# Mutating a nanobody against a bacterial PilT domain protein

The target is a bacterial PilT domain protein.

Target sequence: MKLLLDTHVLIWVFDGSADLATTAKEVIADGRNEVFVSAVTAWEIAIKRSLGKLELRGDYQRGLTLYRFTPLAISTEHALATETLPPHHADPFDRLLIAQATLEGLTIISRDARFADYGVELIKA

Starting nanobody, numbered sequentially along its chain: QLQLVESGGGLVQAGGSMRLSCAASRNIATDPTGWHRQAPGKQRELVAKIGIFSITYADSVKGRFTISRDNTKNTVYLQMNSLKVEDTAVYYCAAKEALNAPPYWGQGTQVTVSS

Modelled complex:
């Protein structure tokens, strides 16, 4: 499977959080799956850090390498595709993840059940 | 294989301070690492955990204990202040190398707080 983590799931993985569901842990850890992390997540983390709402105590890129997560760049096509999404989310970060998942054929891993309302495949975290 | 060695335990009077160390055999900067404790007749419980983004403390130790990490020494510390008799336990260092695998454990170090 080709998986796309939302920002909270990435944070939970990097922190070893018990809040991450066992089924999500299993699919993320399965070497047969390709796990993507969008530049949207790095951008959201950068914003939260600039606002003092999140600290980073390690190297983000080394974390991606350790878990064998593939960085996913944001294209112009990804950004423009958000315009036509149904208005289930107001959060622009989530809307961009949905557009990327749709265009790239990715399954989203998230605790937010509303991702399924866009017709993307969802694994509940 | 990751190996963890705890040190710094011993006997301390209530109200005192103590610092525990956990030396890792390899770089642990990206691994969630923490301290657990087990008092006689009780289950092992999380005391403190340090990850890339978050630090977590048990409610019973908030404001008294501080976890920190020195990545140049591959060492995690637990600074324990204002110690209470109920803090008496064996303290274990734990680290998790891989997602969905059991943590690696140290051998434990005894902390005894006398009244």
């Amino acid at each position: 499977m080709k998986l796309l983590l939302d920002t909270h799931v990435l944070i939970w993985v990097f922190d070893g959080s018990a809040d991450l569901a066992t089924t999500a842990k299993e699919v993320i850890a399965d070497g047969r799956n390709e796990v993507f992390v969008s530049a949207v997540t790095a951008w959201e983390i950068a914003i939260k850090r600039s606002l003092g709402k999140l600290e980073l105590r390690g190297d983000y890129q080394r974390g991606l390498t350790l878990y064998r997560f593939t960085p996913l760049a944001i294209s112009t096509e990804h950004a423009l595709a958000t315009e036509t999404l149904p208005p289930h989310h107001a959060d622009p970060f989530d809307r961009l993840l949905i557009a990327q998942a749709t265009l790239e054929g990715l399954t989203i891993i998230s605790r937010d059940a509303r991702f399924a309302d866009y017709g993307v495949e969802l694994i509940k975290a | 294989q990751l190996q963890l060695v705890e040190s710094g335990g011993g006997l301390v009077q209530a109200g005192g301070s103590m610092r525990l160390s956990c030396a890792a055999s390899r770089n642990i900067a990206t691994d969630p690492t923490g301290w657990h404790r087990q008092a006689p007749g009780k289950q092992r419980e999380l005391v403190a955990k340090i990850g890339i983004f978050s630090i977590t403390y048990a409610d019973s130790v908030k404001g008294r204990f501080t976890i920190s990490r020195d990545n140049t020494k591959n060492t995690v510390y637990l600074q324990m202040n204002s110690l209470k008799v109920e803090d008496t336990a064996v303290y274990y260092c734990a680290a998790k190398e891989a997602l969905n695998a059991p943590p690696y454990w140290g051998q434990g170090t005894q902390v005894t707080v006398s009244s």

All structures and binding outcomes here are computational predictions, and none has been measured.

## Variant 1

F53Y and S54D in CDR2, with L99M and N100R in CDR3, rank far worse than the starting design, which remains the incumbent. Originally, binder F53 nestles among target I11, F14, I45, L54 and L56, while binder S54 hydrogen-bonds to target D15. The variant has no reliable pose. A hydroxyl in that greasy pocket, or a carboxylate beside target D15, could be responsible.

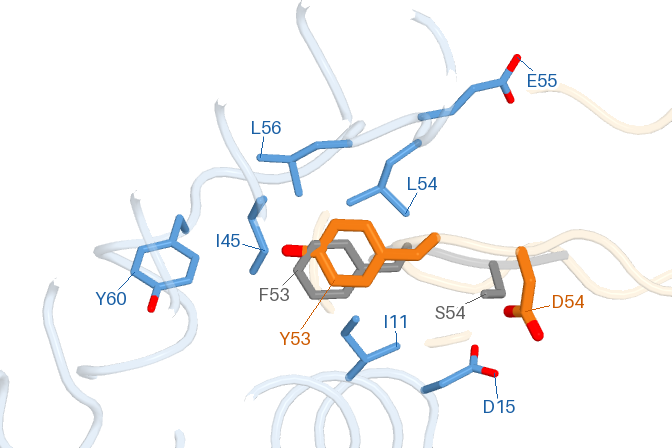
F53Y and S54D near target I11, D15 and L56, with old side chains gray, new ones orange and target residues blue. Each close-up shows one of several predicted models, with close polar atoms joined by dashes; the description keeps to bonds found in a majority of the models.

## Variant 2

Combining T30D in CDR1 with F53L and S54T leaves the ranking about the same, so the incumbent stays. Binder D30 turns a simple contact with target R62 into a salt bridge, and T54 preserves the hydrogen bonds to target D15. The smaller L53 still touches target I11 and F14 but loses I45, L54 and Y60. Gains and losses may cancel.

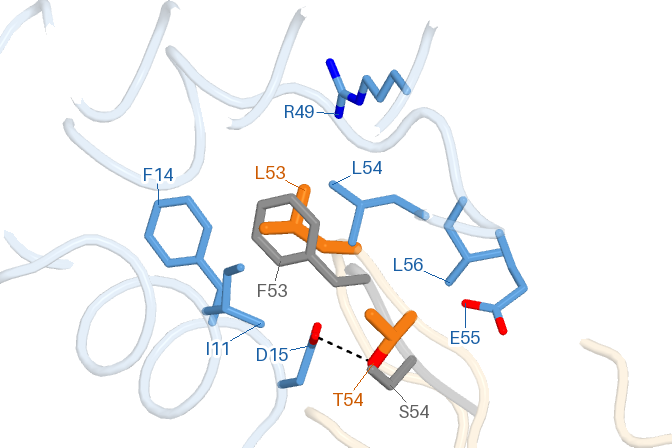
F53L and S54T beside target I11, F14 and D15.

## Variant 3

With I52F, S54T, A98P and A101L, the design ranks better and becomes the incumbent. Where binder I52 rested against target F14, the broader F52 ring also reaches target L56, G58, D59, Y60 and G63. T54 adds packing against target D15 while keeping its hydrogen bonds. In CDR3, P98 meets target L66 and Y67, where alanine had no lasting contact, and L101 stays unengaged. Extra packing probably helps, though no single mutation can be credited.

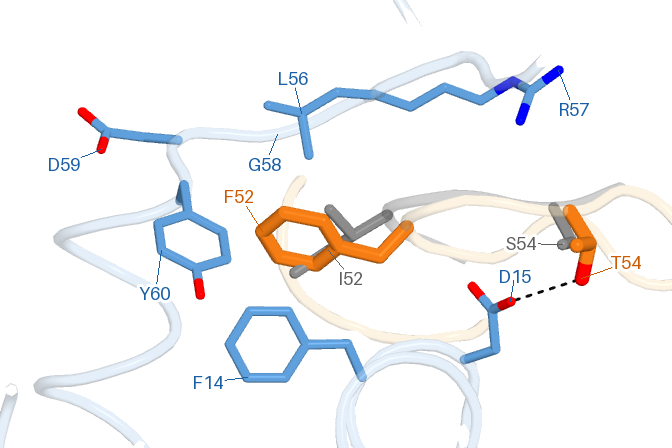
I52F and S54T against target F14, D15 and L56 through Y60.

## Variant 4

The set I50M, F52W, F53Y and N100T ranks far worse. In the incumbent, I50 leans on target R57 and both phenylalanines touch target F14, but the variant cannot be placed with confidence. Enlarging neighboring rings together may overcrowd the site, and F53Y again brings a hydroxyl to nonpolar surroundings.

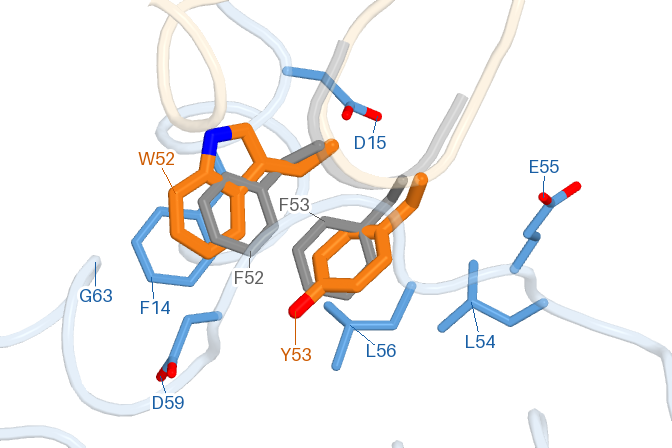
F52W and F53Y near target F14, D15 and L56.

## Variant 5

Together, I50A, G51H, T54D and L99V rank far worse, and the modelled pose is uncertain. Binder T54 had hydrogen-bonded to target D15, which an aspartate would probably repel. Alanine and valine also shorten side chains that reached target R57 and the patch around target I28, respectively, so several causes are possible.

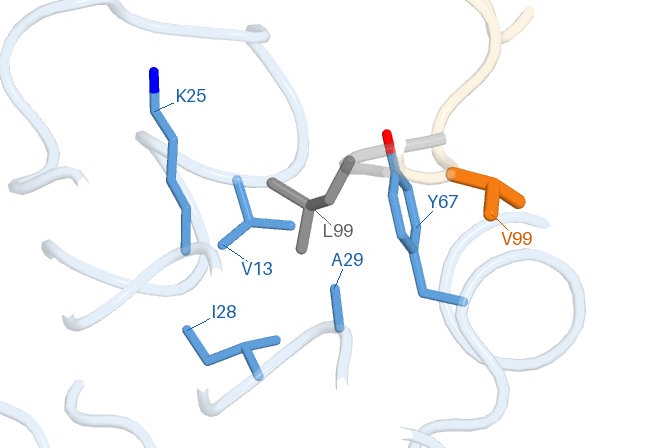
L99V laid onto the incumbent's pose, near target V13, I28 and Y67.

## Variant 6

Pairing F52S with L99V ranks far worse. No dependable complex emerges to show new contacts. Serine removes the ring that lay across target F14 and L56, while valine branches close to the backbone and may fit poorly where leucine met target V13, I28 and Y67. Either change could matter.

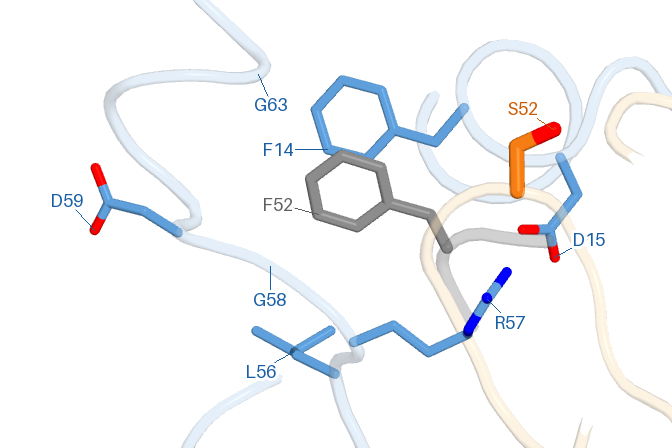
F52S beside target F14, L56 and R57.

## Variant 7

A design carrying T30W, F53M, T54W and L99V ranks far worse and lacks a trustworthy pose. Methionine replaces the rigid ring in the target's hydrophobic pocket with a flexible chain. Tryptophan puts great bulk where a small hydroxyl group served target D15. Both are plausible liabilities, although the other mutations may contribute.

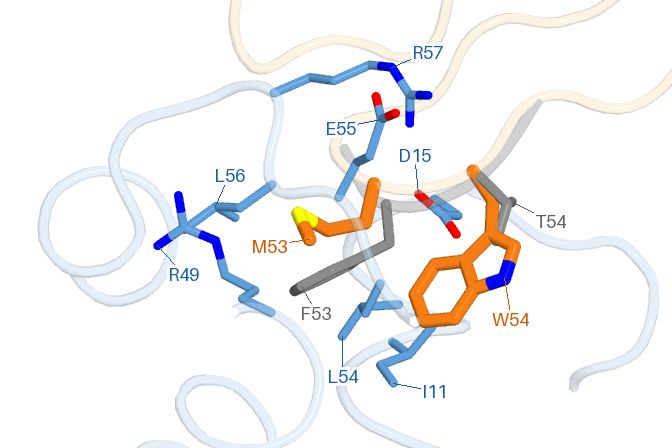
F53M and T54W overlaid on the incumbent's pose, near target I11, D15 and L56.

## Variant 8

T30D, D31Y and F52P rank better, and all are carried into the new incumbent. Binder T30 only grazed the target, whereas D30 forms a salt bridge with target R62 and a hydrogen bond to the backbone of target D59. Y31 gives a previously idle position a contact with target L66, and binder K49 gains a hydrogen bond to the target D15 backbone.

P52 surrenders much of the phenylalanine's packing but retains the contact with target F14 and the backbone hydrogen bond with target R57. A large ring is therefore dispensable in this combination. Proline may compensate by stiffening CDR2, or the CDR1 gains may outweigh a loss here.

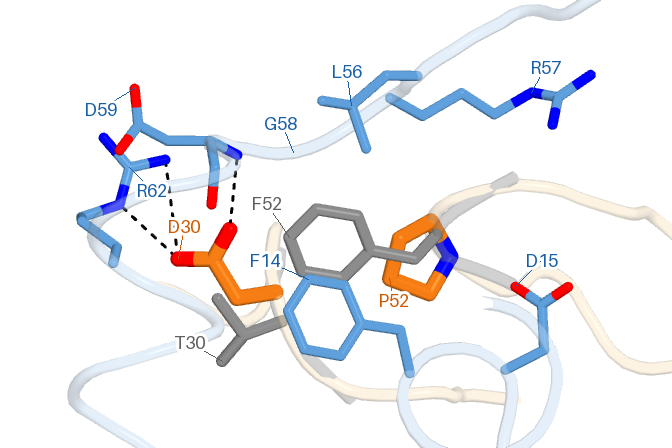
F52P and T30D with target F14, R57, D59 and R62.

## Variant 9

Introducing D30N, I55W and P98N makes the design rank worse. Neutral N30 keeps the hydrogen bond to the target D59 backbone but gives up the salt bridge with target R62. N98 loses proline's hold on target L66 and Y67, and W55 merely touches target R57 as isoleucine did. The lost charge pair and nonpolar contact are the likeliest costs.

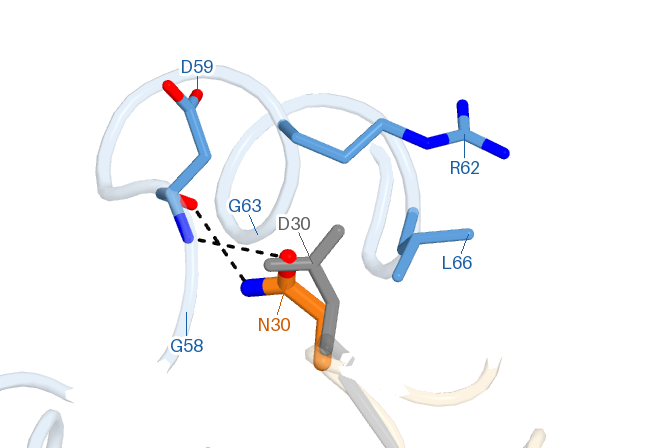
D30N near target D59, R62 and L66.

## Variant 10

The combination K49L, F53V and I55Y ranks far worse, with no credible placement on the target. Binder K49 had donated hydrogen bonds to the backbone of target D15 and G16, which a leucine side chain cannot do. Valine is probably too short to fill the phenylalanine's pocket, and tyrosine's effect beside target R57 cannot be separated from these changes.

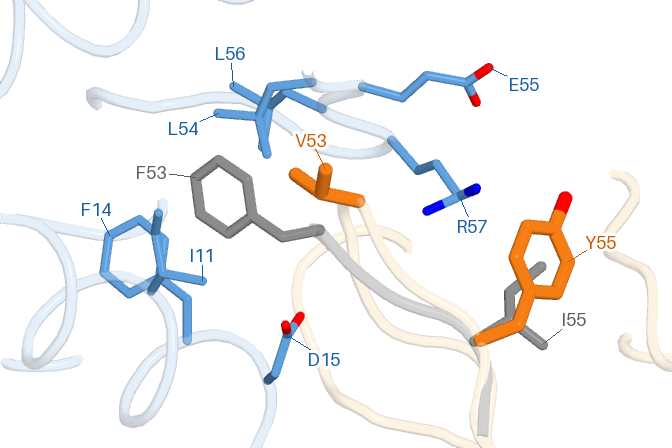
F53V and I55Y superimposed on the incumbent's pose, beside target F14, L56 and R57.

## Variant 11

D30Y with P98N ranks far worse. Y30 lies against target G58, D59 and R62, but makes neither the salt bridge nor the hydrogen bond of aspartate. N98 again leaves target L66 and Y67. Variant 9 shares P98N and falls less far, suggesting that polar bonding at binder position 30 is worth more than bulk, although that variant also carries I55W.

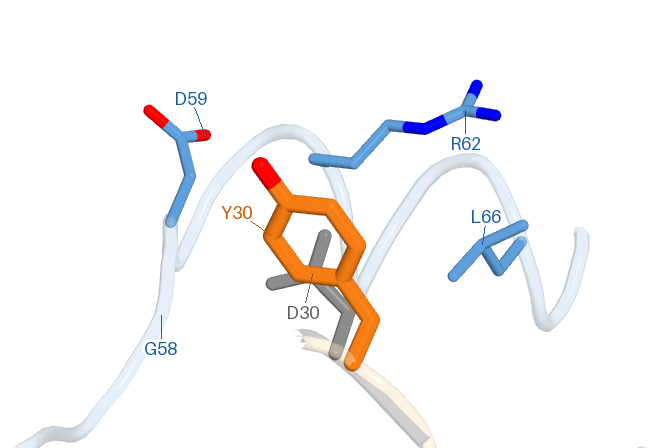
D30Y against target G58, D59 and R62.

## Variant 12

With D30S, P32Y, I50V and F53L, the nanobody ranks far worse. Its pose is too uncertain to interpret, so only the old contacts offer clues. The mutations remove the charge facing target R62, replace a compact proline beside target D15, and shrink side chains at target R57 and in the hydrophobic pocket.

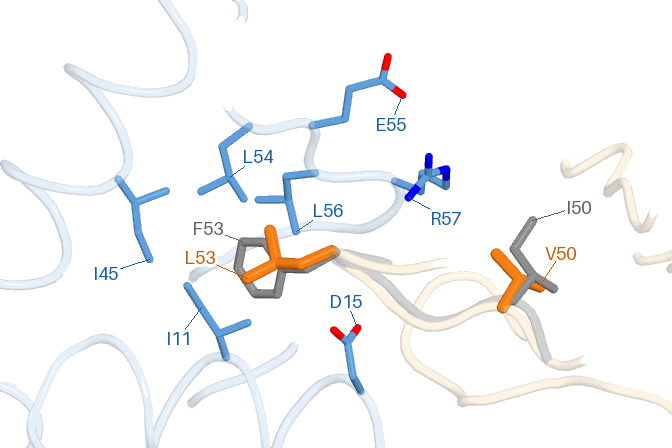
F53L and I50V placed on the incumbent's pose, near target I11, I45 and R57.

## Variant 13

The adjacent mutations P52I and F53L rank far worse. L53 still reaches target I11, F14 and I45 but no longer packs against target L54 and L56. The loop's backbone pairing moves from target R57 to E55, L56 and G58, and binder I50 and I55 both let go of target R57. A similar shift accompanies F53L in variant 2, where the newly added D30 and T54 may mask its cost.

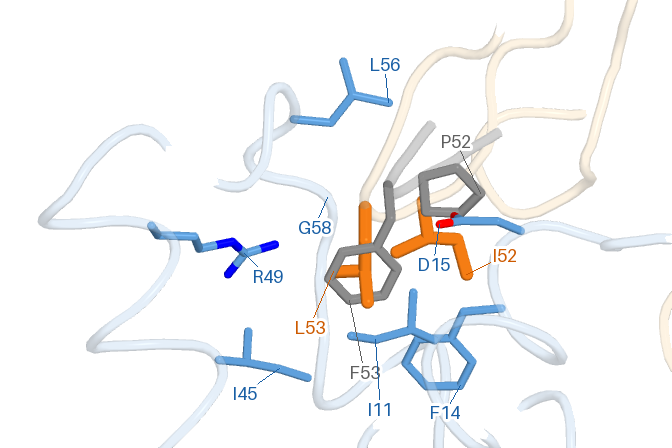
F53L and P52I among target I11, F14, I45 and G58.

## Variant 14

A29K, P52V and F53H give a design that ranks far worse and has no well-defined pose. Histidine is aromatic but smaller and more polar than phenylalanine, so it may suit target I11, I45 and L56 poorly. Lysine also adds positive charge where alanine brushed target R57 and R62, and valine releases the proline's constraint on the loop.

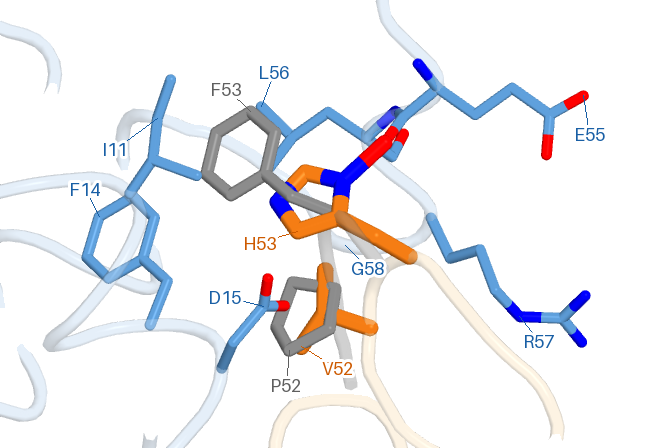
F53H and P52V near target I11, F14 and R57.

## Variant 15

Combining P52I with K96T, L99P and N100S ranks worse. I52 keeps proline's contacts and adds backbone hydrogen bonds to target F14, D15 and G58. Meanwhile CDR3 loses contact: T96 leaves target G16, S100 leaves target A29, and P99 retains only target Y67. The contacts do not identify the cause, but extra hydrogen bonds clearly do not guarantee a better rank.

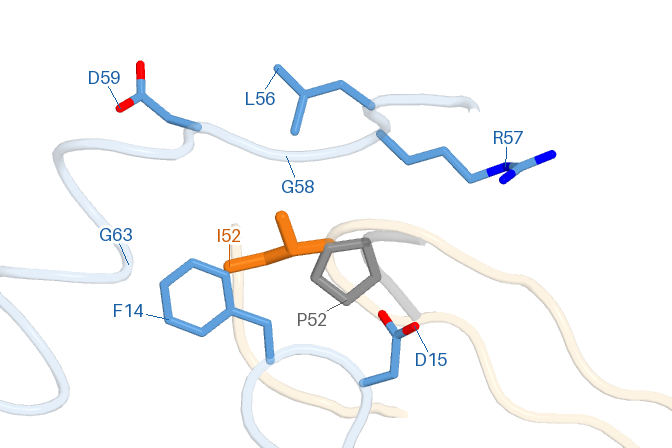
P52I beside target F14, D15, R57 and G58.

## Variant 16

F53K plus I55W ranks far worse, leaving no convincing model of the complex. Lysine would bring a charge into the pocket lined by target I11, F14 and I45, at a considerable cost in lost hydration. It is the likelier cause, since W55 still lies against target R57 in variant 9.

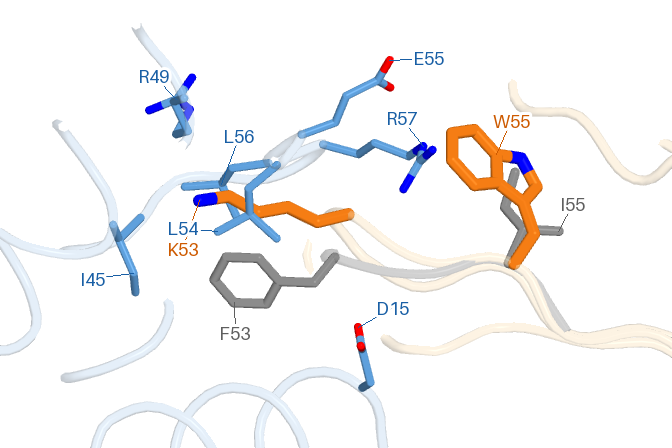
F53K and I55W mapped onto the incumbent's pose, near target I45, L56 and R57.

## Variant 17

G51S, T54S and K96T rank about level with the incumbent and are not kept. S51 hydrogen-bonds to the backbone of target D15, which glycine scarcely contacted. S54 keeps threonine's hydrogen bonds to that residue but not its packing, and T96 loses target G16. Either small hydroxyl side chain seems acceptable at binder position 54.

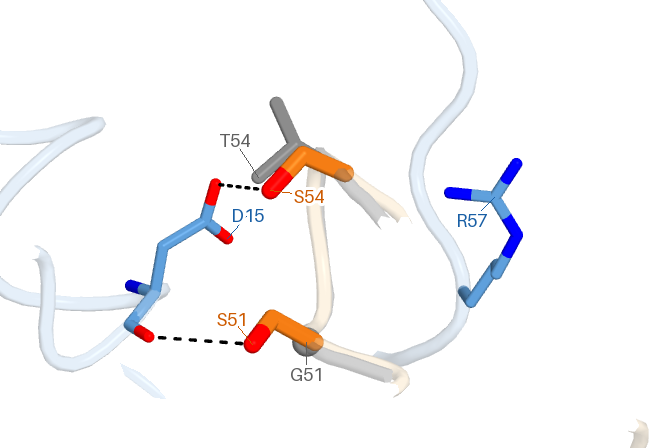
T54S and G51S with target D15 and R57.

## Variant 18

The ranking is essentially unchanged by A29Y and P98L, so the incumbent stands. Y29 turns alanine's glancing approach to target R57, G58 and R62 into real packing, while L98 only skims target L66 and Y67, where proline sat closely. A gain in CDR1 may offset a loss in CDR3.

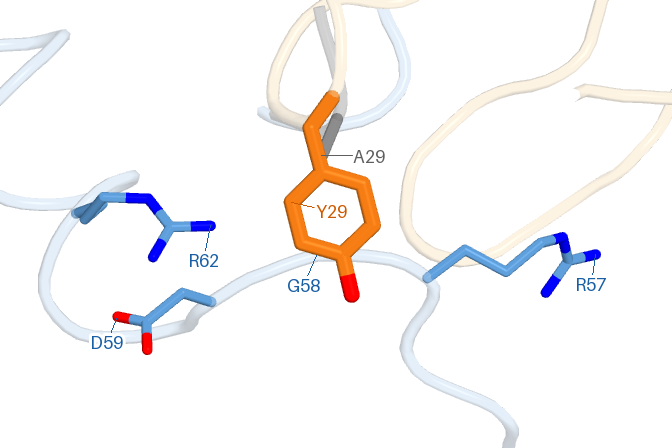
A29Y against target R57, G58 and R62.

## Variant 19

L99P and N100T rank better and give a new incumbent. P99 keeps leucine's contact with target Y67 but drops I28 and A29, and T100 also leaves target A29. Elsewhere, binder D30 gains target L66, binder P32 gains target G16, and framework N71 hydrogen-bonds to the target R57 backbone. Binder Y31 loses its packing and K49 its hydrogen bonds.

The local contacts do not explain the improvement. Consecutive prolines may hold CDR3 in a favorable shape, but L99P also occurs in the worse-ranking variant 15, so any benefit depends on the accompanying mutations or can be outweighed by them.

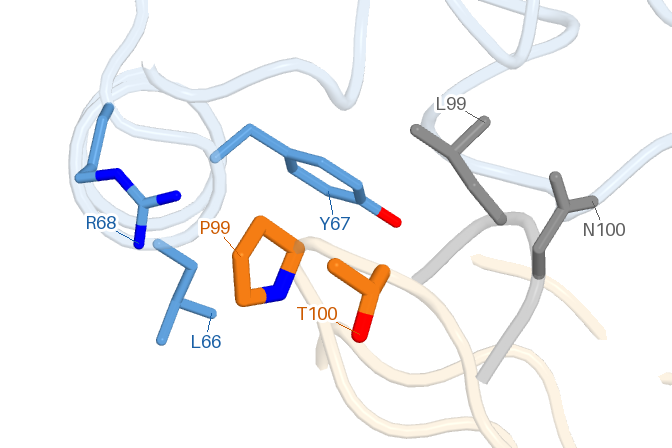
L99P and N100T near target L66, Y67 and R68, with the old binder laid onto the new pose.

## The final design

Variant 19 is the best overall. It ranks far better than the start and has a confidently predicted interface, carrying T30D, D31Y, I52P, S54T, A98P, L99P, N100T and A101L.

Final sequence: QLQLVESGGGLVQAGGSMRLSCAASRNIADYPTGWHRQAPGKQRELVAKIGPFTITYADSVKGRFTISRDNTKNTVYLQMNSLKVEDTAVYYCAAKEPPTLPPYWGQGTQVTVSS

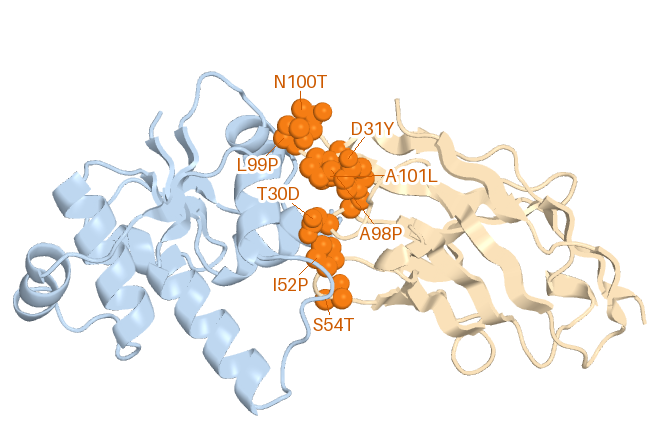
The final complex, with the target pale blue, the binder pale orange and side chains that differ from the start as orange spheres.

## What this target wants from a binder

The predictions favor an interface centered on CDR2, with phenylalanine at binder position 53 filling the pocket of target I11, F14, I45, L54 and L56. Every variant replacing it ranks far worse except one tie with leucine, though it is never changed alone. Beside it, position 54 favors threonine or serine for hydrogen bonding to target D15. Position 52 accepts proline or phenylalanine, touching target F14 and pairing with the target R57 backbone, while binder I50 and I55 lean on that arginine.

Around this core, the better-ranking designs place aspartate at binder position 30, opposite target R62, and nonpolar CDR3 residues (P98, P99 and L101) on the patch formed by target L66 and Y67. Contact with target I28 and A29 appears dispensable.

Because the mutations come in groups, the cautions are inferences. The predictions disfavor polar, charged or smaller residues at binder position 53, acidic or bulky ones at 54, and removal of the charge at 30 together with the packing at 98. Adding contacts does not by itself improve predicted binding.